# Designing a nanobody against a RatA family toxin

The target is a type II toxin-antitoxin system RatA family toxin from Gammaproteobacteria.

Target sequence: MANVSKSILVPYSSQQMFDLVDDVDSYKEFLPWCSKSEVLSIEGSEMVARLSISKGRVKNSFTTSNRRVESSCIEMNLVDGPFSHLHGAWRFERLDDFACTVSLNLEYEYSNSIVKKVFGVVFGHIMNSIVNAFVKRAGEVYD

Starting nanobody, numbered sequentially along the chain: QVQLVESGGGLVQPGRSLRLSCAASGYKKELKAMAWYRQAPGKQRELVASIVRERYTLYADSVKGRFTISRDNGKNTVYLQMNSLKPEDTAVYYCNVPVYDYWGQGTQVTVSS

Co-folded model of the target and the binder:
Amino acid sequence: MANVSKSILVPYSSQQMFDLVDDVDSYKEFLPWCSKSEVLSIEGSEMVARLSISKGRVKNSFTTSNRRVESSCIEMNLVDGPFSHLHGAWRFERLDDFACTVSLNLEYEYSNSIVKKVFGVVFGHIMNSIVNAFVKRAGEVYD
Amino acid sequence: QVQLVESGGGLVQPGRSLRLSCAASGYKKELKAMAWYRQAPGKQRELVASIVRERYTLYADSVKGRFTISRDNGKNTVYLQMNSLKPEDTAVYYCNVPVYDYWGQGTQVTVSS
């Protein structure tokens, strides 16, 4: 069982940061490890999305169901991928109209030891850097 | 070119204090967000504290009540006051501007008797 718990203060509104993380179609434009990102369906607050990861010879993909609370939260549950378990949430806690706290909490377990050895190093690196990647993207989009 | 230069690290006994500072040069605008991270040997880099403007602060649970982040408005300088230091605070401490992904070279803090 692997766990990621990251939080950071940003000088952007909770709505602005929610919009960046919820815009899955744009991930391939600024996340260098993301070779494909697509929204498969939306029904109300539920979005099903698929991400493809490519770094060197390591390639894999996974699909999550994202339950969203506008400007506040994106809860992710595994639909399909190289995990036996994956669950997590982005949270955007409003401080004022120009600042929020962005948090990512994620827990997951790889489906087998081969996946862990081959994919796990890449995925671990990605998860450790992803909050900072969205903060950098916010500067590119909103400044 | 924007550069971040950390200072104030060193070797101290448990229970003592250190004050780290980080100066950003080569940037003409006020940096709205600045942060301190640390990395101990064999561990992942972790957020220690962050500050937005002079108003909002966020701390790792392991340092709450002991560390205080602050900044010098107009100079793009951020400080980390580290009180009641413990051996587990031993790490390289990095200054960071998250929005632009700027990082300093780091300053070593060692807490040992």

All structures and binding effects here are computed, so however plausible, they remain unmeasured predictions.

## Round 1

Problem: What do Y56Q and L58P do to the nanobody's CDR2?

Solution: Predicted binding is much weaker, with no reliable bound arrangement. The starting design, which remains the incumbent, rests Y56 against target L9, L95, D96 and A99, and L58 along the target's S7–L9 strand. Losing the ring or constraining the backbone with proline could each be responsible.

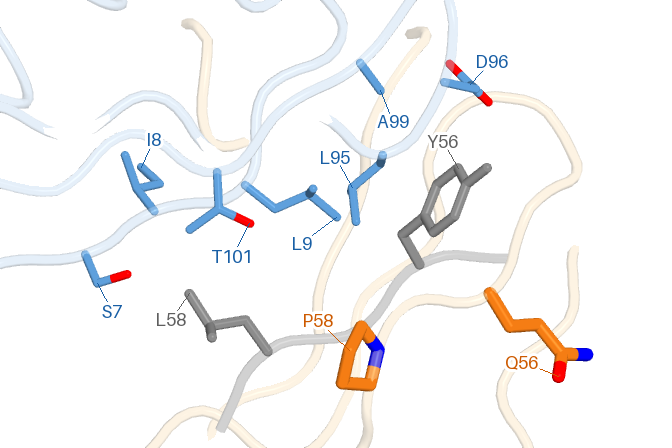
Y56Q and L58P near target S7–L9, L95 and D96, with old side chains gray, new ones orange and target residues blue. In every panel, a dashed line is a polar contact in that particular model; the text goes by what most predictions agree on, which may be fewer bonds.

## Round 2

Problem: How does L58F fare?

Solution: Predicted affinity is lower. Phenylalanine keeps target S7 and L9 but loses I8, suggesting that a rigid ring fits this strand less well than leucine.

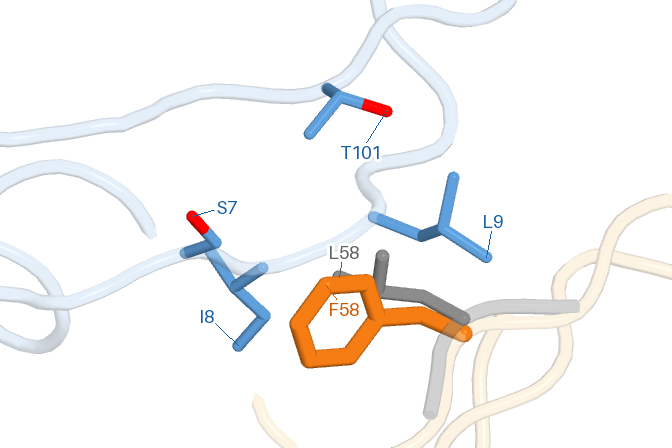
L58F beside target S7, I8, L9 and T101.

## Round 3

Problem: What follows from pairing T57I with L58T in CDR2?

Solution: Predicted binding weakens. Binder residue 57 only grazes target L9 either way, while the shorter T58 gives up S7 and I8 and just brushes L9. That lost packing probably outweighs new links from binder R53 to target F98 and binder R55 to target D96.

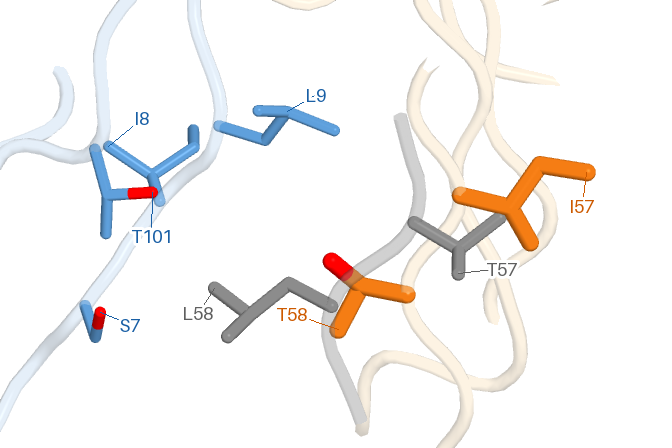
T57I and L58T beside target S7–L9 and T101.

## Round 4

Problem: What happens with E30H in CDR1 and L58M in CDR2?

Solution: Predicted affinity is essentially unchanged, so neither swap is kept. Binder residue 30 has no lasting contact in either form, and flexible methionine covers target S7–L9 as leucine does. Binder R53 adds a hydrogen bond to the target's F98 backbone, without evident benefit.

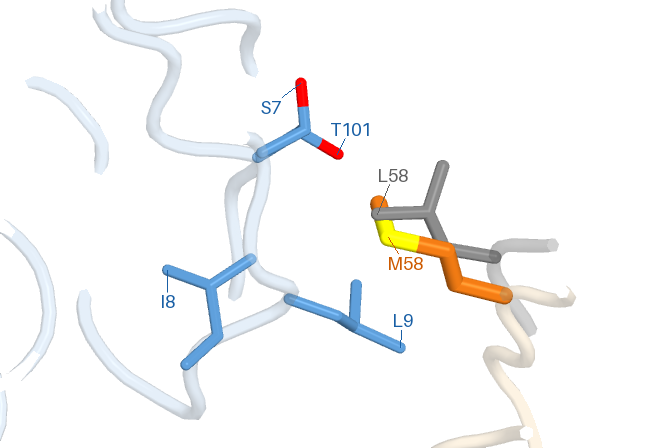
L58M beside target S7–L9 and T101.

## Round 5

Problem: What is the effect of Y56F, which removes a hydroxyl?

Solution: Predicted binding holds level, and the incumbent stays. The hydrogen bond to target D96 disappears, but the ring still lies against target L9, L95, D96 and A99. Packing appears to matter more here than the hydroxyl.

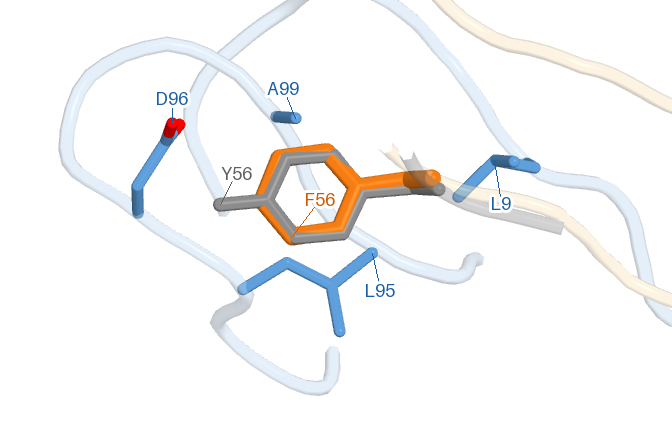
Y56F among target L9, L95, D96 and A99.

## Round 6

Problem: How do S50A, Y56D and T57N in CDR2 combine with D101N in CDR3?

Solution: Predicted affinity is far lower, and no dependable pose emerges. Y56D replaces a ring with a negative charge beside acidic target D96, while D101N removes a charge near target K136. Binder S50 and T57 only skim target L9 beforehand. Y56D is a plausible culprit, but it is not isolated.

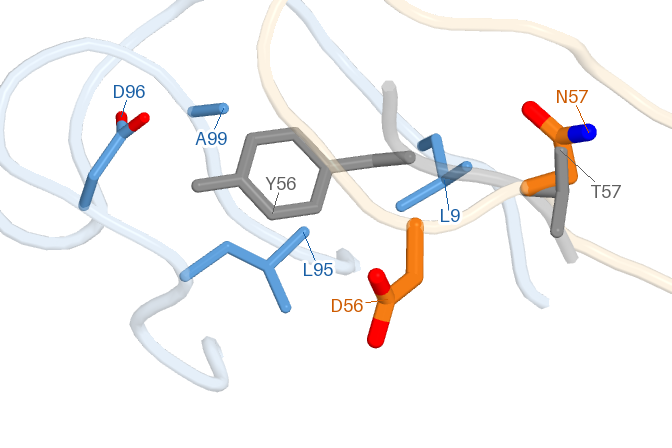
Y56D and T57N laid onto the earlier design's pose, near target L9, L95, D96 and A99.

## Round 7

Problem: What does L58M do alone?

Solution: Predicted binding is about the same, and the swap is not adopted. Methionine again matches leucine's coverage of target S7–L9, and the bond from binder R53 to the target's F98 backbone recurs. The two hydrophobic side chains seem interchangeable in this setting.

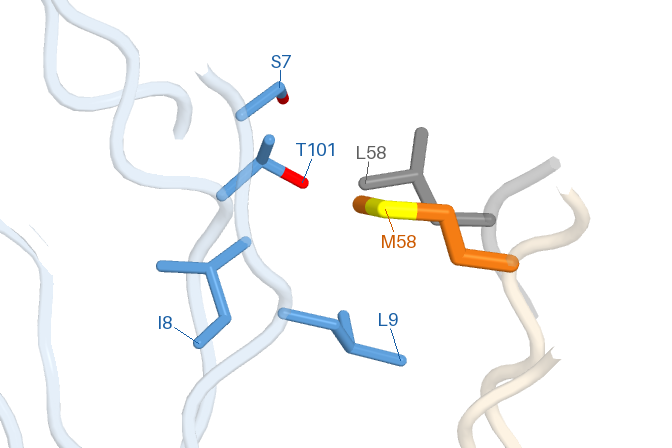
L58M against target S7–L9, with T101 nearby.

## Round 8

Problem: What comes of K28T in CDR1 with P98I in CDR3?

Solution: There is no appreciable change in predicted affinity, leaving the incumbent in place. Binder residue 28 makes no persistent contact before or after, and isoleucine simply takes over proline's hydrophobic contact with target I8.

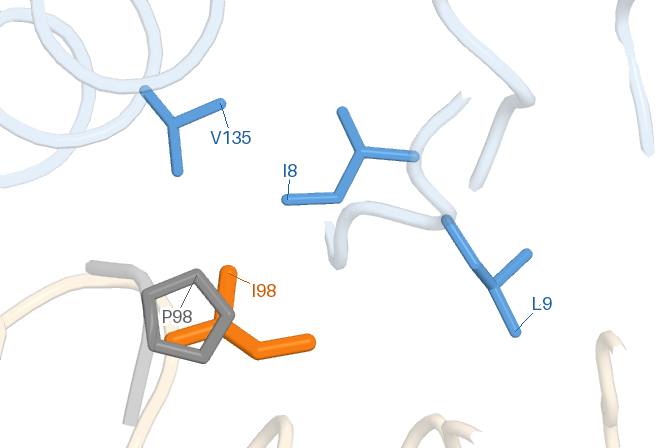
P98I near target I8, L9 and V135.

## Round 9

Problem: What if K28T and P98I are joined by R53Y in CDR2 and V99A in CDR3?

Solution: Predicted binding is stronger, and all four swaps enter the new incumbent. Binder residue 53 trades its salt bridge with target D96 for packing against target P11, F98 and A99, plus a hydrogen bond to the P11 backbone. The smaller binder A99 keeps target Y12 and exchanges P11 for V135 on a helix.

Binder I98 now only brushes the target, and T28 still has no stable contact. Salt bridges form from binder K32 to target D143 and binder D101 to target K136. Round 8 points toward R53Y or V99A as the cause, without separating them.

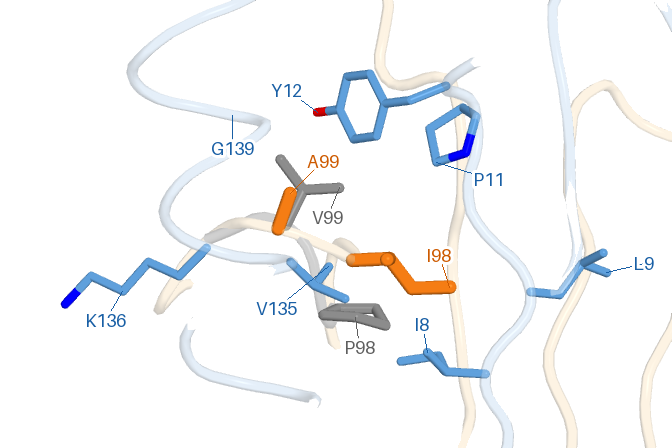
V99A and P98I near target I8, L9, P11, Y12, V135 and K136.

## Round 10

Problem: How does L58M behave on this incumbent?

Solution: Predicted affinity rises, and M58 is carried forward. It covers target S7–L9 and also reaches target T101, while binder R55 forms a salt bridge with target D96. Since the same swap was neutral earlier, its value probably depends on how the surrounding binder sits.

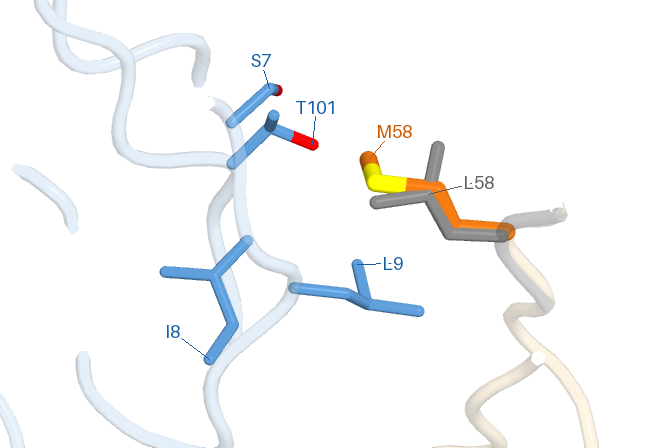
L58M alongside target S7–L9 and T101.

## Round 11

Problem: What do the larger side chains of V52I in CDR2 and I98Y in CDR3 do?

Solution: Predicted binding is far weaker. Binder I52 adds target A99 to its contacts with L9–P11, and Y98 packs against target I8, L9 and V135, hydrogen-bonding to the L9 backbone. However, binder Y53 loses target A99, and binder A99 loses target Y12 and V135. The added bulk may displace useful neighbours, though neither swap is tested alone.

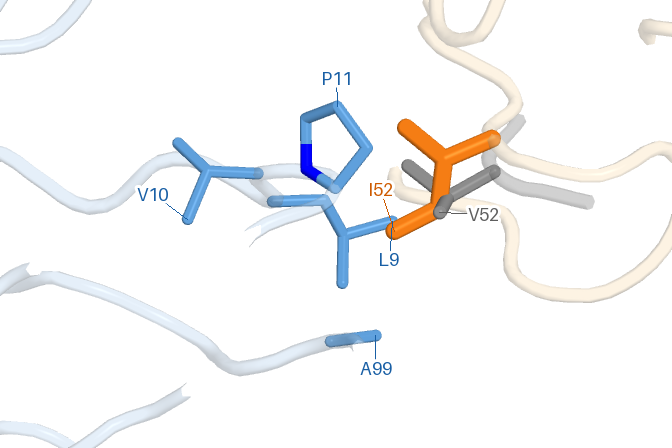
V52I near target L9, V10, P11 and A99.

## Round 12

Problem: What results from S50D together with the reversal Y53R?

Solution: Predicted affinity is higher, making this the incumbent. Where serine only grazed target L9, binder D50 packs against it and hydrogen-bonds to its backbone, plausibly because a carboxylate suits an exposed strand edge. Binder I98 and framework residue L47 gain contact with target I8.

R53 gives up tyrosine's packing and backbone bond, merely brushing target F98. The contacts therefore point to S50D, but its effect is not isolated.

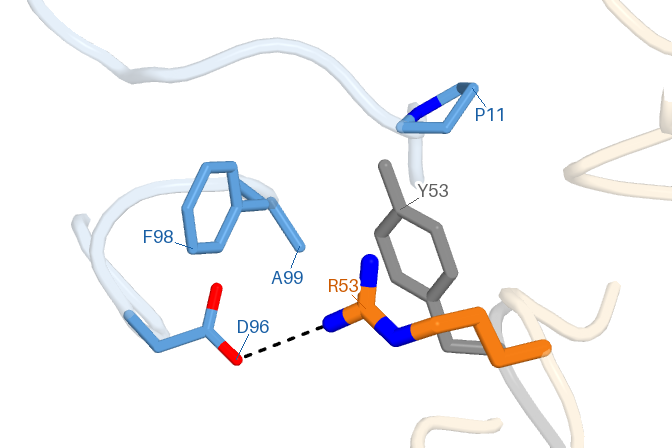
Y53R near target P11, D96, F98 and A99.

## Round 13

Problem: What happens when A99V restores the original CDR3 valine?

Solution: The result is weaker predicted binding. Valine touches target P11 and Y12 instead of Y12 and V135, and the salt bridge from binder D101 to target K136 is lost. This single swap supports a role for V99A in round 9: alanine probably lets CDR3 settle against the helix.

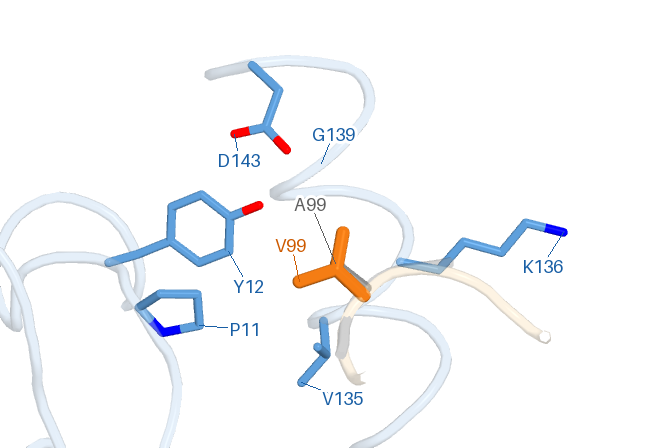
A99V near target P11, Y12, V135 and K136.

## Round 14

Problem: How does CDR2 respond to R53T and M58T?

Solution: Predicted affinity drops sharply. Binder T53 loses arginine's light touch on target F98, and T58 retains only L9 from the S7–L9 stretch. Binder K32 also loses its salt bridge to target D143, and binder I98 leaves target I8. As in round 3, threonine looks too short at 58, though R53T may contribute.

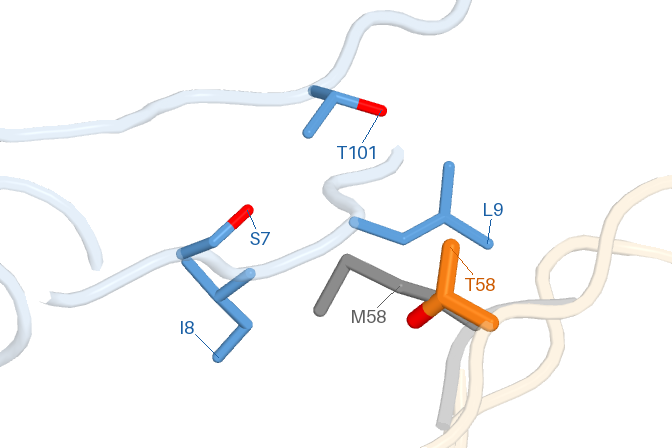
M58T beside target S7–L9 and T101.

## Round 15

Problem: What is the outcome of K32R in CDR1 with D50F in CDR2?

Solution: Predicted binding is much weaker, and the complex has no trustworthy pose. In the incumbent, binder K32 lies against target P11 and pairs with D143, while binder D50 bonds to the target's L9 backbone. Arginine keeps the charge but changes the shape, and phenylalanine's bulky side chain cannot make that bond. Either could disrupt the fit.

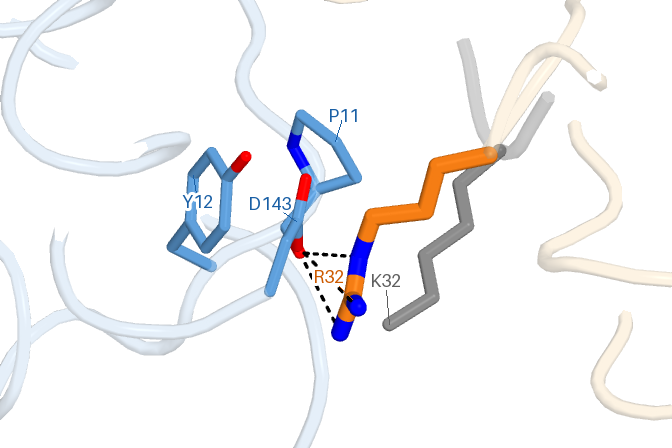
K32R near target P11, Y12 and D143.

## What this target wants

The best design comes from round 12. It carries K28T, S50D, L58M, P98I and V99A, and its predicted binding is far stronger than the starting nanobody's.

Final sequence: QVQLVESGGGLVQPGRSLRLSCAASGYTKELKAMAWYRQAPGKQRELVADIVRERYTMYADSVKGRFTISRDNGKNTVYLQMNSLKPEDTAVYYCNVIAYDYWGQGTQVTVSS

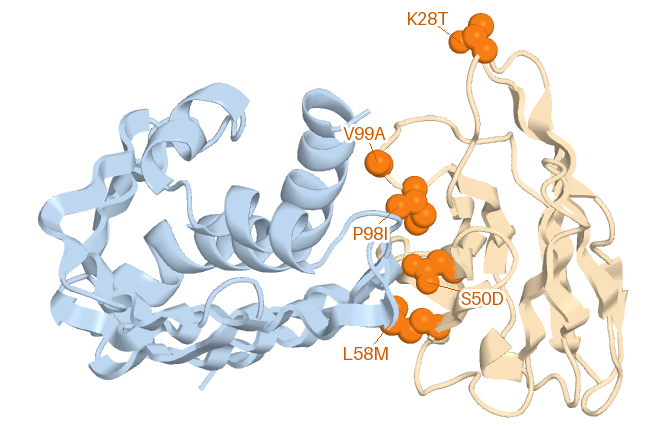
The final complex, with the target pale blue, the binder pale orange and side chains that differ from the start as orange spheres.

The predictions favor close coverage of the target's S7–V10 strand and adjoining P11, with binder A33 and V52 against P11 and binder L47 and I98 against I8. Binder position 58 suits methionine or, somewhat less in one setting, leucine. Position 56 suits an aromatic ring against target L9, L95, D96 and A99, with the hydroxyl apparently optional. The best design also places binder D50 at the target's L9 backbone.

Near target Y12 and V135, the predictions prefer a small alanine at binder 99. Polar contacts complete the modelled interface: binder K32 and Y100 with target D143, and binder D101 with target K136.

On the binder, the predictions argue against phenylalanine at 58 and valine at 99. With less certainty, because the swaps came in groups, they also disfavor threonine or proline at 58, losing the ring at 56, enlarging 52 and 98 together, and combining arginine at 32 with phenylalanine at 50.